The binder covered a helical face and neighbouring loops of its target, a response regulator transcription factor from Chloroflexota. On this face, glycines and alanines lay among larger nonpolar side chains.

Target sequence: MIADDHAMVRSGLAGFLLASDDLELVGEASNGSEAVRACAETRPDVVLMDLMMPGMDGATAIRAIHEAYPDIRVIALTSFPEQDLVQRALGAGAISYLLKNVGADELAGAIRGASVGRSTLAPEAAEALKVQAKHPLEGHDASEA

Starting minibinder, 65 residues: RRRMTKDQLRALLVNFHAFLEQRGELTDSRAEALRDILKMLEKAESDDEVDRVLEAFKSFVKRLQ

Predicted starting complex, target first:
């Protein structure tokens, strides 16, 4: 399932999925509330969730999906890999974090990995996690002592 | 059942063109390729012909890599 407020982005990502014979688009949503509802109807294996939708923010939608449907894996997408945004999405239950400029092969690989419980992090997101702004207890305890 | 209709594929092609344009990835050759695929779609009269147009689009997407 693809959740993004721009039809053009949804269609672009859908086009990337069509290049892979083992991937199927089962639903679309244009906002966070719609994405949560669509998960009940389509029961996707993986959700691609835009974090920058107006209205309900993407992290709130990720948390709602994760709590209601723990078997559904959520990949967060953004144009803006800010440290707080990355950590909110992963803390809400996203398994993976990608940039919207992802290529078709990279996207397909991330979806396949997520379906079996593997995390994929864009380099910018991986760097944000190494800074560990939401990891101050672990980083503060482990590395500074 | 999971087959794309002609109308669905038309919408996909139009929106994919805009998607590449917004990303700054729509070269003149890519725009021409998408236009040619859309022309193939408009001439398609059967589900098999629409499926062939879809395969042409998939090949186009693979070439973007």

Binder helix 1 lay against target M8, V9, S11, G12, G15 and F16 and reached the K100–V102 loop, while helix 3 met target G15, F16, L18 and A19. Each round applied replacements to the working design, the best one up to that point. All structures were predicted by computation, and the effects were judged from their interfaces rather than measured.

In round 1, R2P strengthened predicted binding and was kept. In the binder's N-terminal loop, arginine had formed a salt bridge with target E24 and rested against V26, whereas proline held no lasting contact. Binder N15 also lost touch with target M8. These losses did not explain the gain, though proline may have usefully stiffened the loop.

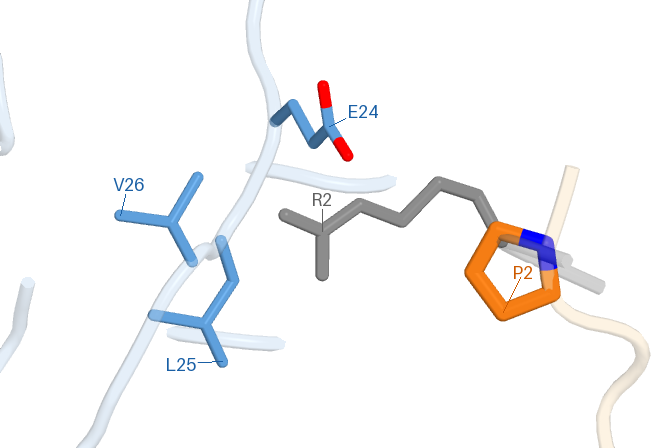
R2P near target E24, L25 and V26, with the old side chain gray, the new one orange and target residues blue. Only one of the repeated predictions is pictured each time, with dashes for its possible hydrogen bonds; some don't hold up in repeat predictions, and the text doesn't count them.

Round 2 tried F16Y/F57H, and predicted affinity fell sharply. Binder F16 in helix 1 had covered target G12, G15 and F16, and binder F57 in helix 3 had lain over target G15. The variant could not be placed reliably. Glycines leave room for flat nonpolar rings, and more polar rings may have suited that patch poorly.

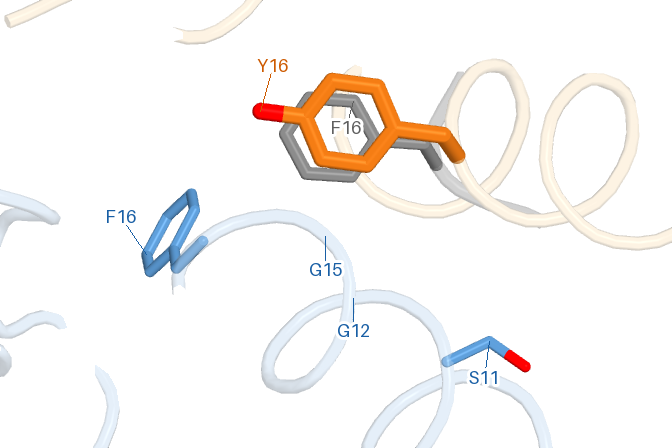
F16Y with target S11, G12, G15 and F16.

F16E/Q65L, in round 3, ranked far worse. It put a charge where the binder's ring had covered the target glycines, and altered the C-terminal residue that touched target G103, A104 and D105. No dependable complex emerged. Burying a carboxylate was a plausible cost, but the replacements were not separated.

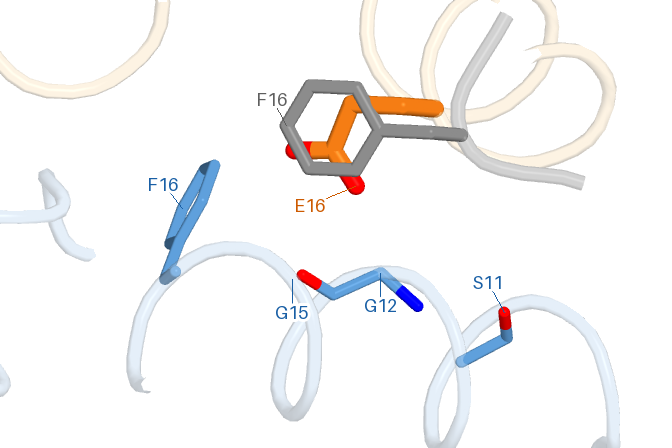
F16E beside target S11, G12, G15 and F16.

With K58M/L64G in round 4, predicted binding was weaker. In helix 3, binder K58 had leaned on target L18, and binder L64 had only grazed target F16. The new arrangement was uncertain; losing the charge or loosening the helix with glycine could each have contributed.

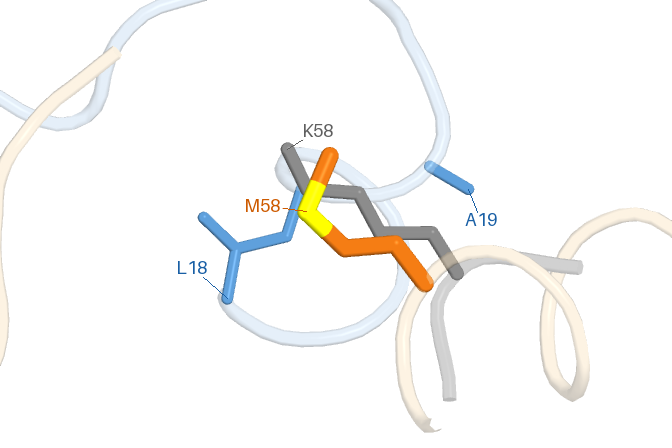
K58M with target L18 and A19.

Round 5 introduced R23Q/V61T, with a strongly negative predicted effect. Binder R23 in helix 1 had touched target F16 and hydrogen-bonded to the backbone of K100, N101 and V102. Binder V61 in helix 3 had met target F16 and A19. Although no trustworthy model resulted, glutamine was perhaps too short for the loop, or threonine too polar for its neighbours.

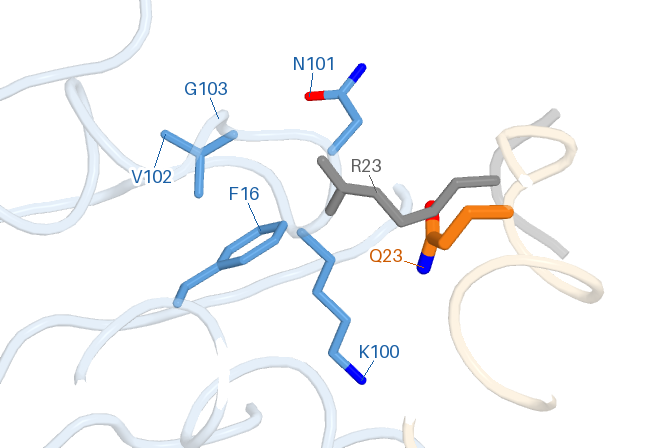
R23Q with target F16 and the K100–G103 loop.

After N15G/K62R in round 6, predicted affinity rose, and both replacements entered the working design. Binder R62 in helix 3 kept lysine's contact with target A19, adding a hydrogen bond to its backbone and a salt bridge with target D21. In helix 1, glycine gave up asparagine's hydrogen bond to target S11, while binder V61 gained contact with target G15. Arginine's ability to engage several polar partners was a likely, though unisolated, contributor.

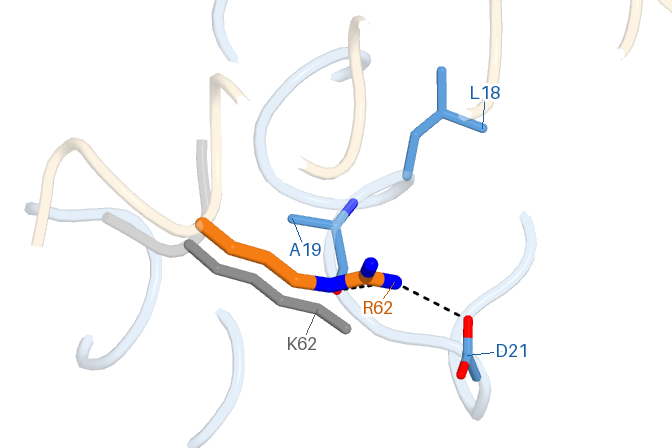
K62R with target L18, A19 and D21.

A18E, in round 7, left predicted binding about the same and was not kept. Glutamate rested on target M8 from helix 1 as alanine had, and binder F19 also reached M8. The position apparently had room for a larger, charged side chain.

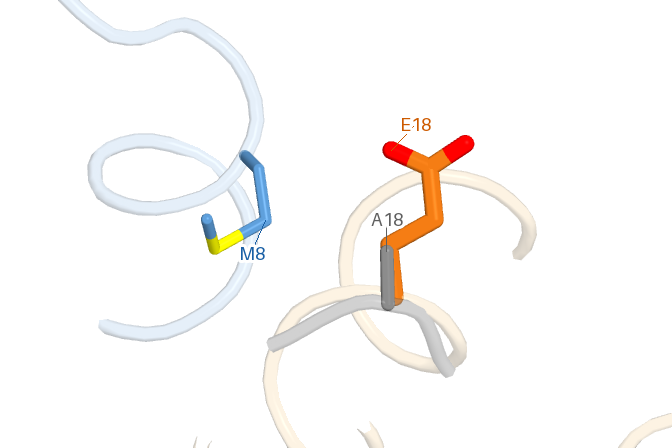
A18E beside target M8.

Round 8 tested F57Y, and predicted affinity decreased greatly. Tyrosine stayed on target G15, hydrogen-bonded to its backbone and reached L18. Elsewhere, binder L12 moved from target S11 to G15, binder M4 and K58 gained contacts, and binder V61 and R62 lost their packing against target G15 and A19, respectively. Accommodating the hydroxyl may have shifted the interface at a cost the hydrogen bond could not repay.

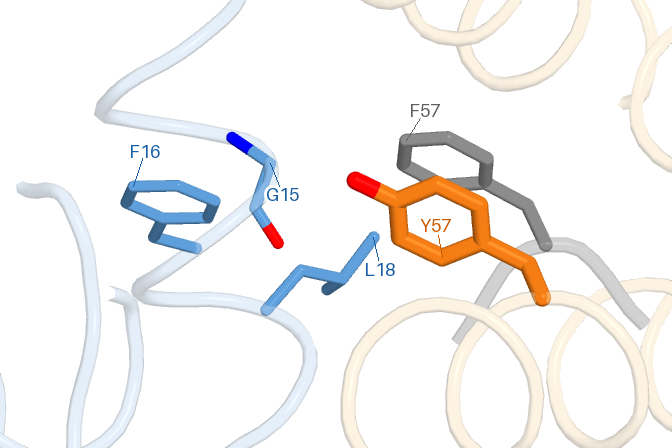
F57Y with target G15, F16 and L18.

In round 9, Q22H/L54V ranked better and was carried forward. Histidine in helix 1 retained glutamine's contact with target M8. In helix 3, valine settled against target L18, which leucine had only brushed. Binder L12, F57 and K58 gained contacts with target A14, L18 and A19, respectively. This suggested a closer fit, though neither replacement could be credited alone.

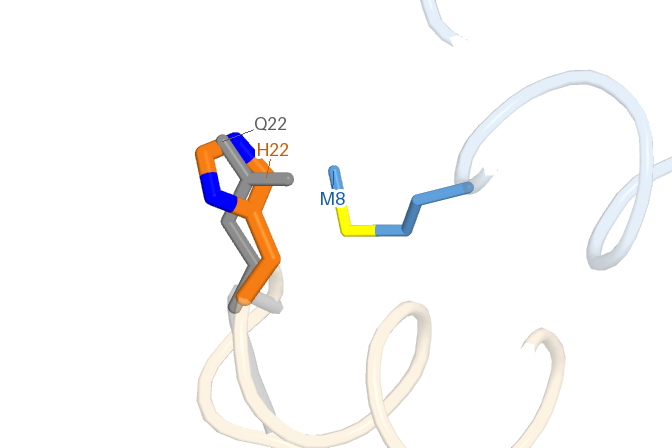
Q22H beside target M8.

R1Y/K58W made predicted binding much weaker in round 10. Binder R1 had scarcely reached target E24, but binder K58 by then lay along target L18 and A19 and formed a salt bridge with D21. The variant's placement was unresolved. A bulky, uncharged tryptophan could not supply that salt bridge, which may have accounted for part of the loss.

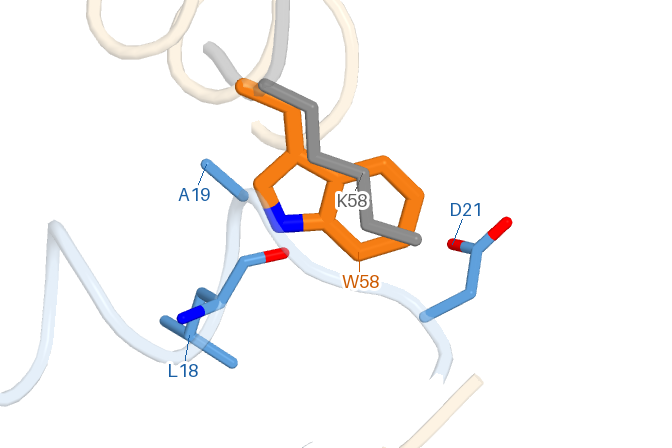
K58W with target L18, A19 and D21.

Round 11 made the single replacement F19R, and predicted affinity fell steeply. From helix 1, the phenylalanine had fitted against target V9, G12 and F16. Arginine gave no reliable binding mode, probably because this nonpolar hollow could not compensate for a buried charge.

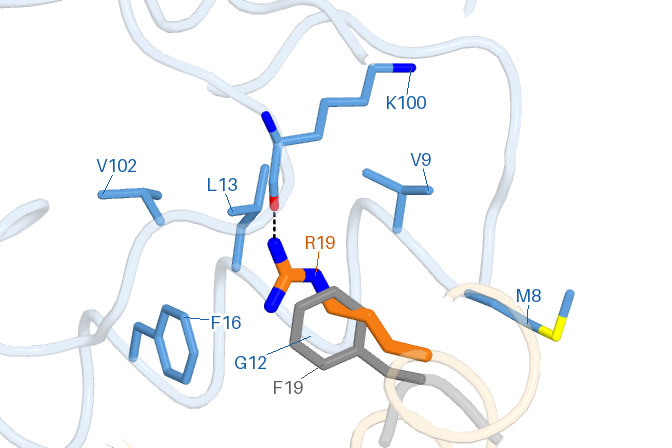
F19R among target M8, V9, G12, L13, F16, K100 and V102.

For F16D, in round 12, the predicted effect was large and negative. The binder lost the ring that had spanned target G12, G15 and F16, and its position became uncertain. Short, charged aspartate presumably could neither cover that surface nor shed its water cheaply.

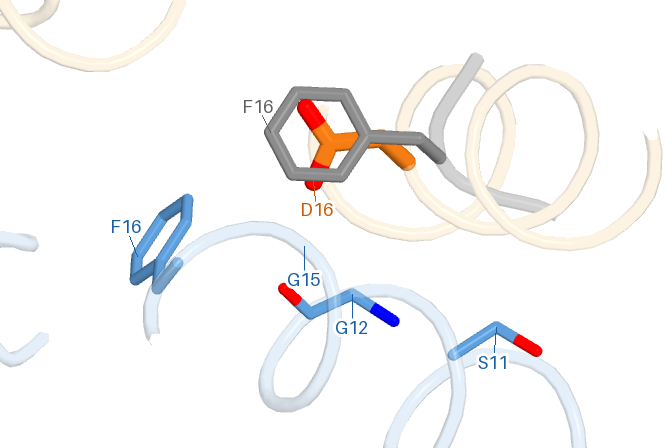
F16D with target S11, G12, G15 and F16.

In round 13, G15Q in the binder ranked about level with the working design and was set aside. Glutamine lay against target M8 and S11, which glycine had hardly reached. Binder R1 gained a hydrogen bond to the backbone of target L23, while binder L12 lost target A14. A side chain at binder position 15 thus appeared optional.

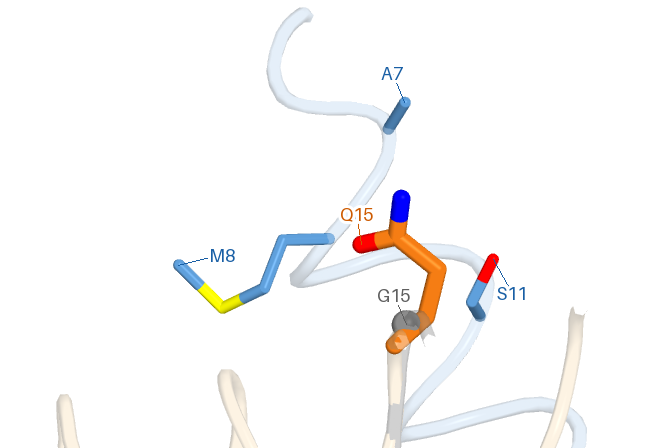
Binder G15Q with target A7, M8 and S11.

Round 14 combined P2N/F16Y, and predicted affinity decreased sharply. Asparagine hydrogen-bonded to target E24, and tyrosine preserved the contacts with target G12, G15 and F16, so the contacts did not explain the decline. A poorly accommodated hydroxyl would also fit round 2, but F16Y was never tested alone, and the previously favorable proline was removed here too.

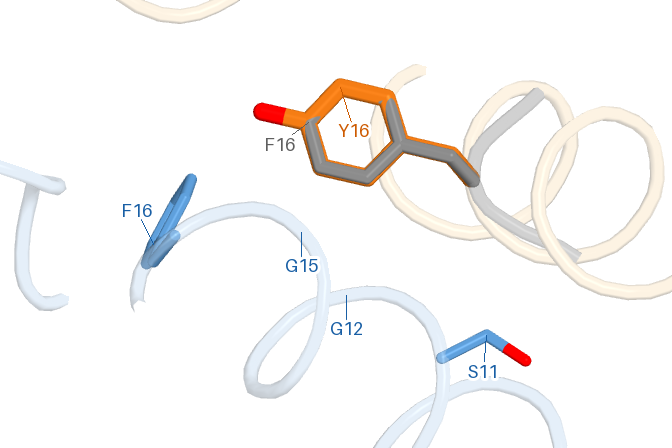
F16Y against target S11, G12, G15 and F16.

With R1S in round 15, predicted affinity increased, and serine joined the working design. The binder's N-terminal arginine had only skimmed target E24, and serine made no persistent contact. Nothing in the contacts accounted for the improvement.

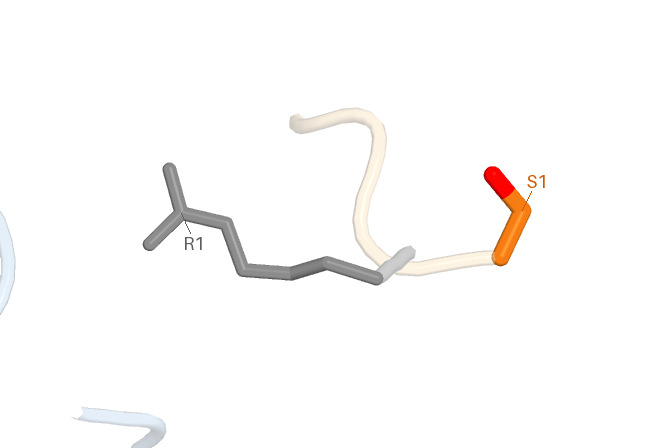
R1S, with the old binder laid onto the new pose and no target residue close enough to draw.

R35Q, in round 16, had an essentially neutral predicted effect and was not retained. Neither side chain engaged the target steadily from this position in binder helix 2, consistent with the lack of change.

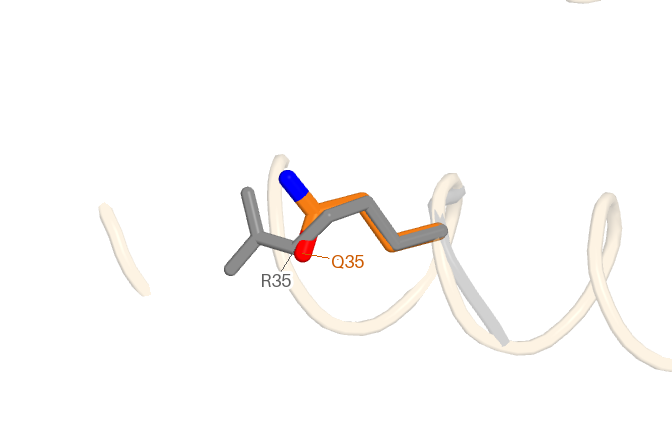
R35Q, with no target residue near enough to show.

Round 17 tried R63G, which left predicted affinity about unchanged and was not adopted. Unlike its helix 3 neighbour R62, binder position 63 had no stable contact with the target before or after, so there was probably little to lose.

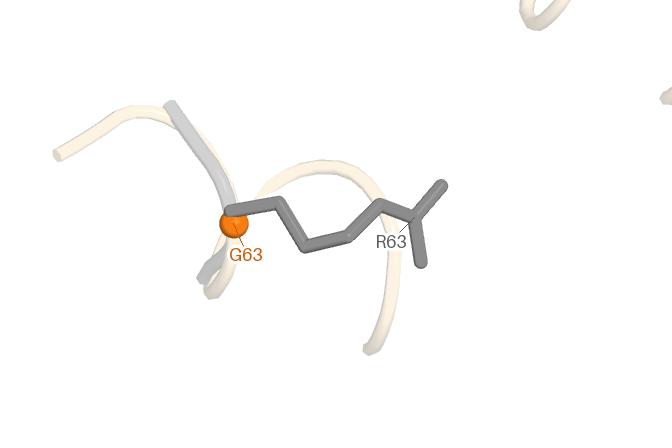
R63G, with no target residue within drawing range.

In round 18, F19L/R62F ranked far worse. Binder F19 had covered target M8, V9, G12 and F16, while binder R62 had bonded to the backbone of target A19 and paired with D21. The complex could not be modelled with confidence. Leucine may have underfilled the hollow, and phenylalanine could not make arginine's polar bonds, but their shares of the loss were unknown.

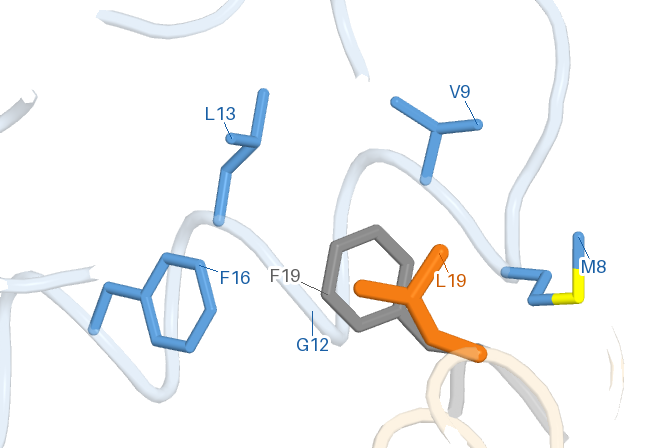
F19L with target M8, V9, G12, L13 and F16.

The best design overall was the working design from round 15, carrying R1S/R2P/N15G/Q22H/L54V/K62R. Its predicted binding was far stronger than that of the starting design, and its interface was modelled with confidence.

Final sequence: SPRMTKDQLRALLVGFHAFLEHRGELTDSRAEALRDILKMLEKAESDDEVDRVVEAFKSFVRRLQ

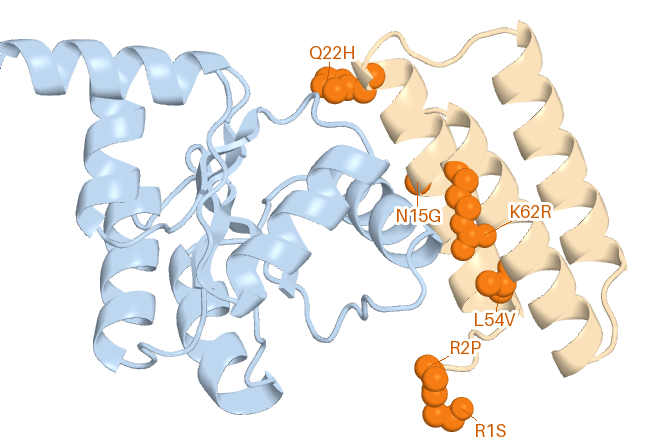
The whole final complex, with the target pale blue, the binder pale orange and side chains that differ from the start as orange spheres.

Taken together, the predictions favored a nonpolar centre, with binder F16, F19 and F57 covering the target helix around G12, G15 and F16. Around these rings, binder A18 and H22 met target M8, binder L12 met target S11 and A14, binder M4 and V54 met target L18, and binder V61 met target F16 and A19. Long, positively charged side chains held the edges: binder R23 bonded to the backbone of target K100–V102, and binder K58 and R62 paired with target D21. Support for these basic residues came only from paired replacements.

At the binder's N-terminus, the predictions preferred serine and proline to arginine, while binder positions 15, 18, 35 and 63 tolerated the single replacements tried. The clearest things to avoid were charge at binder position 16 or 19 and a hydroxyl on the ring at 57, with tyrosine at 16 also suspect. An added hydrogen bond did not by itself mean stronger predicted binding, and every variant that altered a central phenylalanine ranked far worse.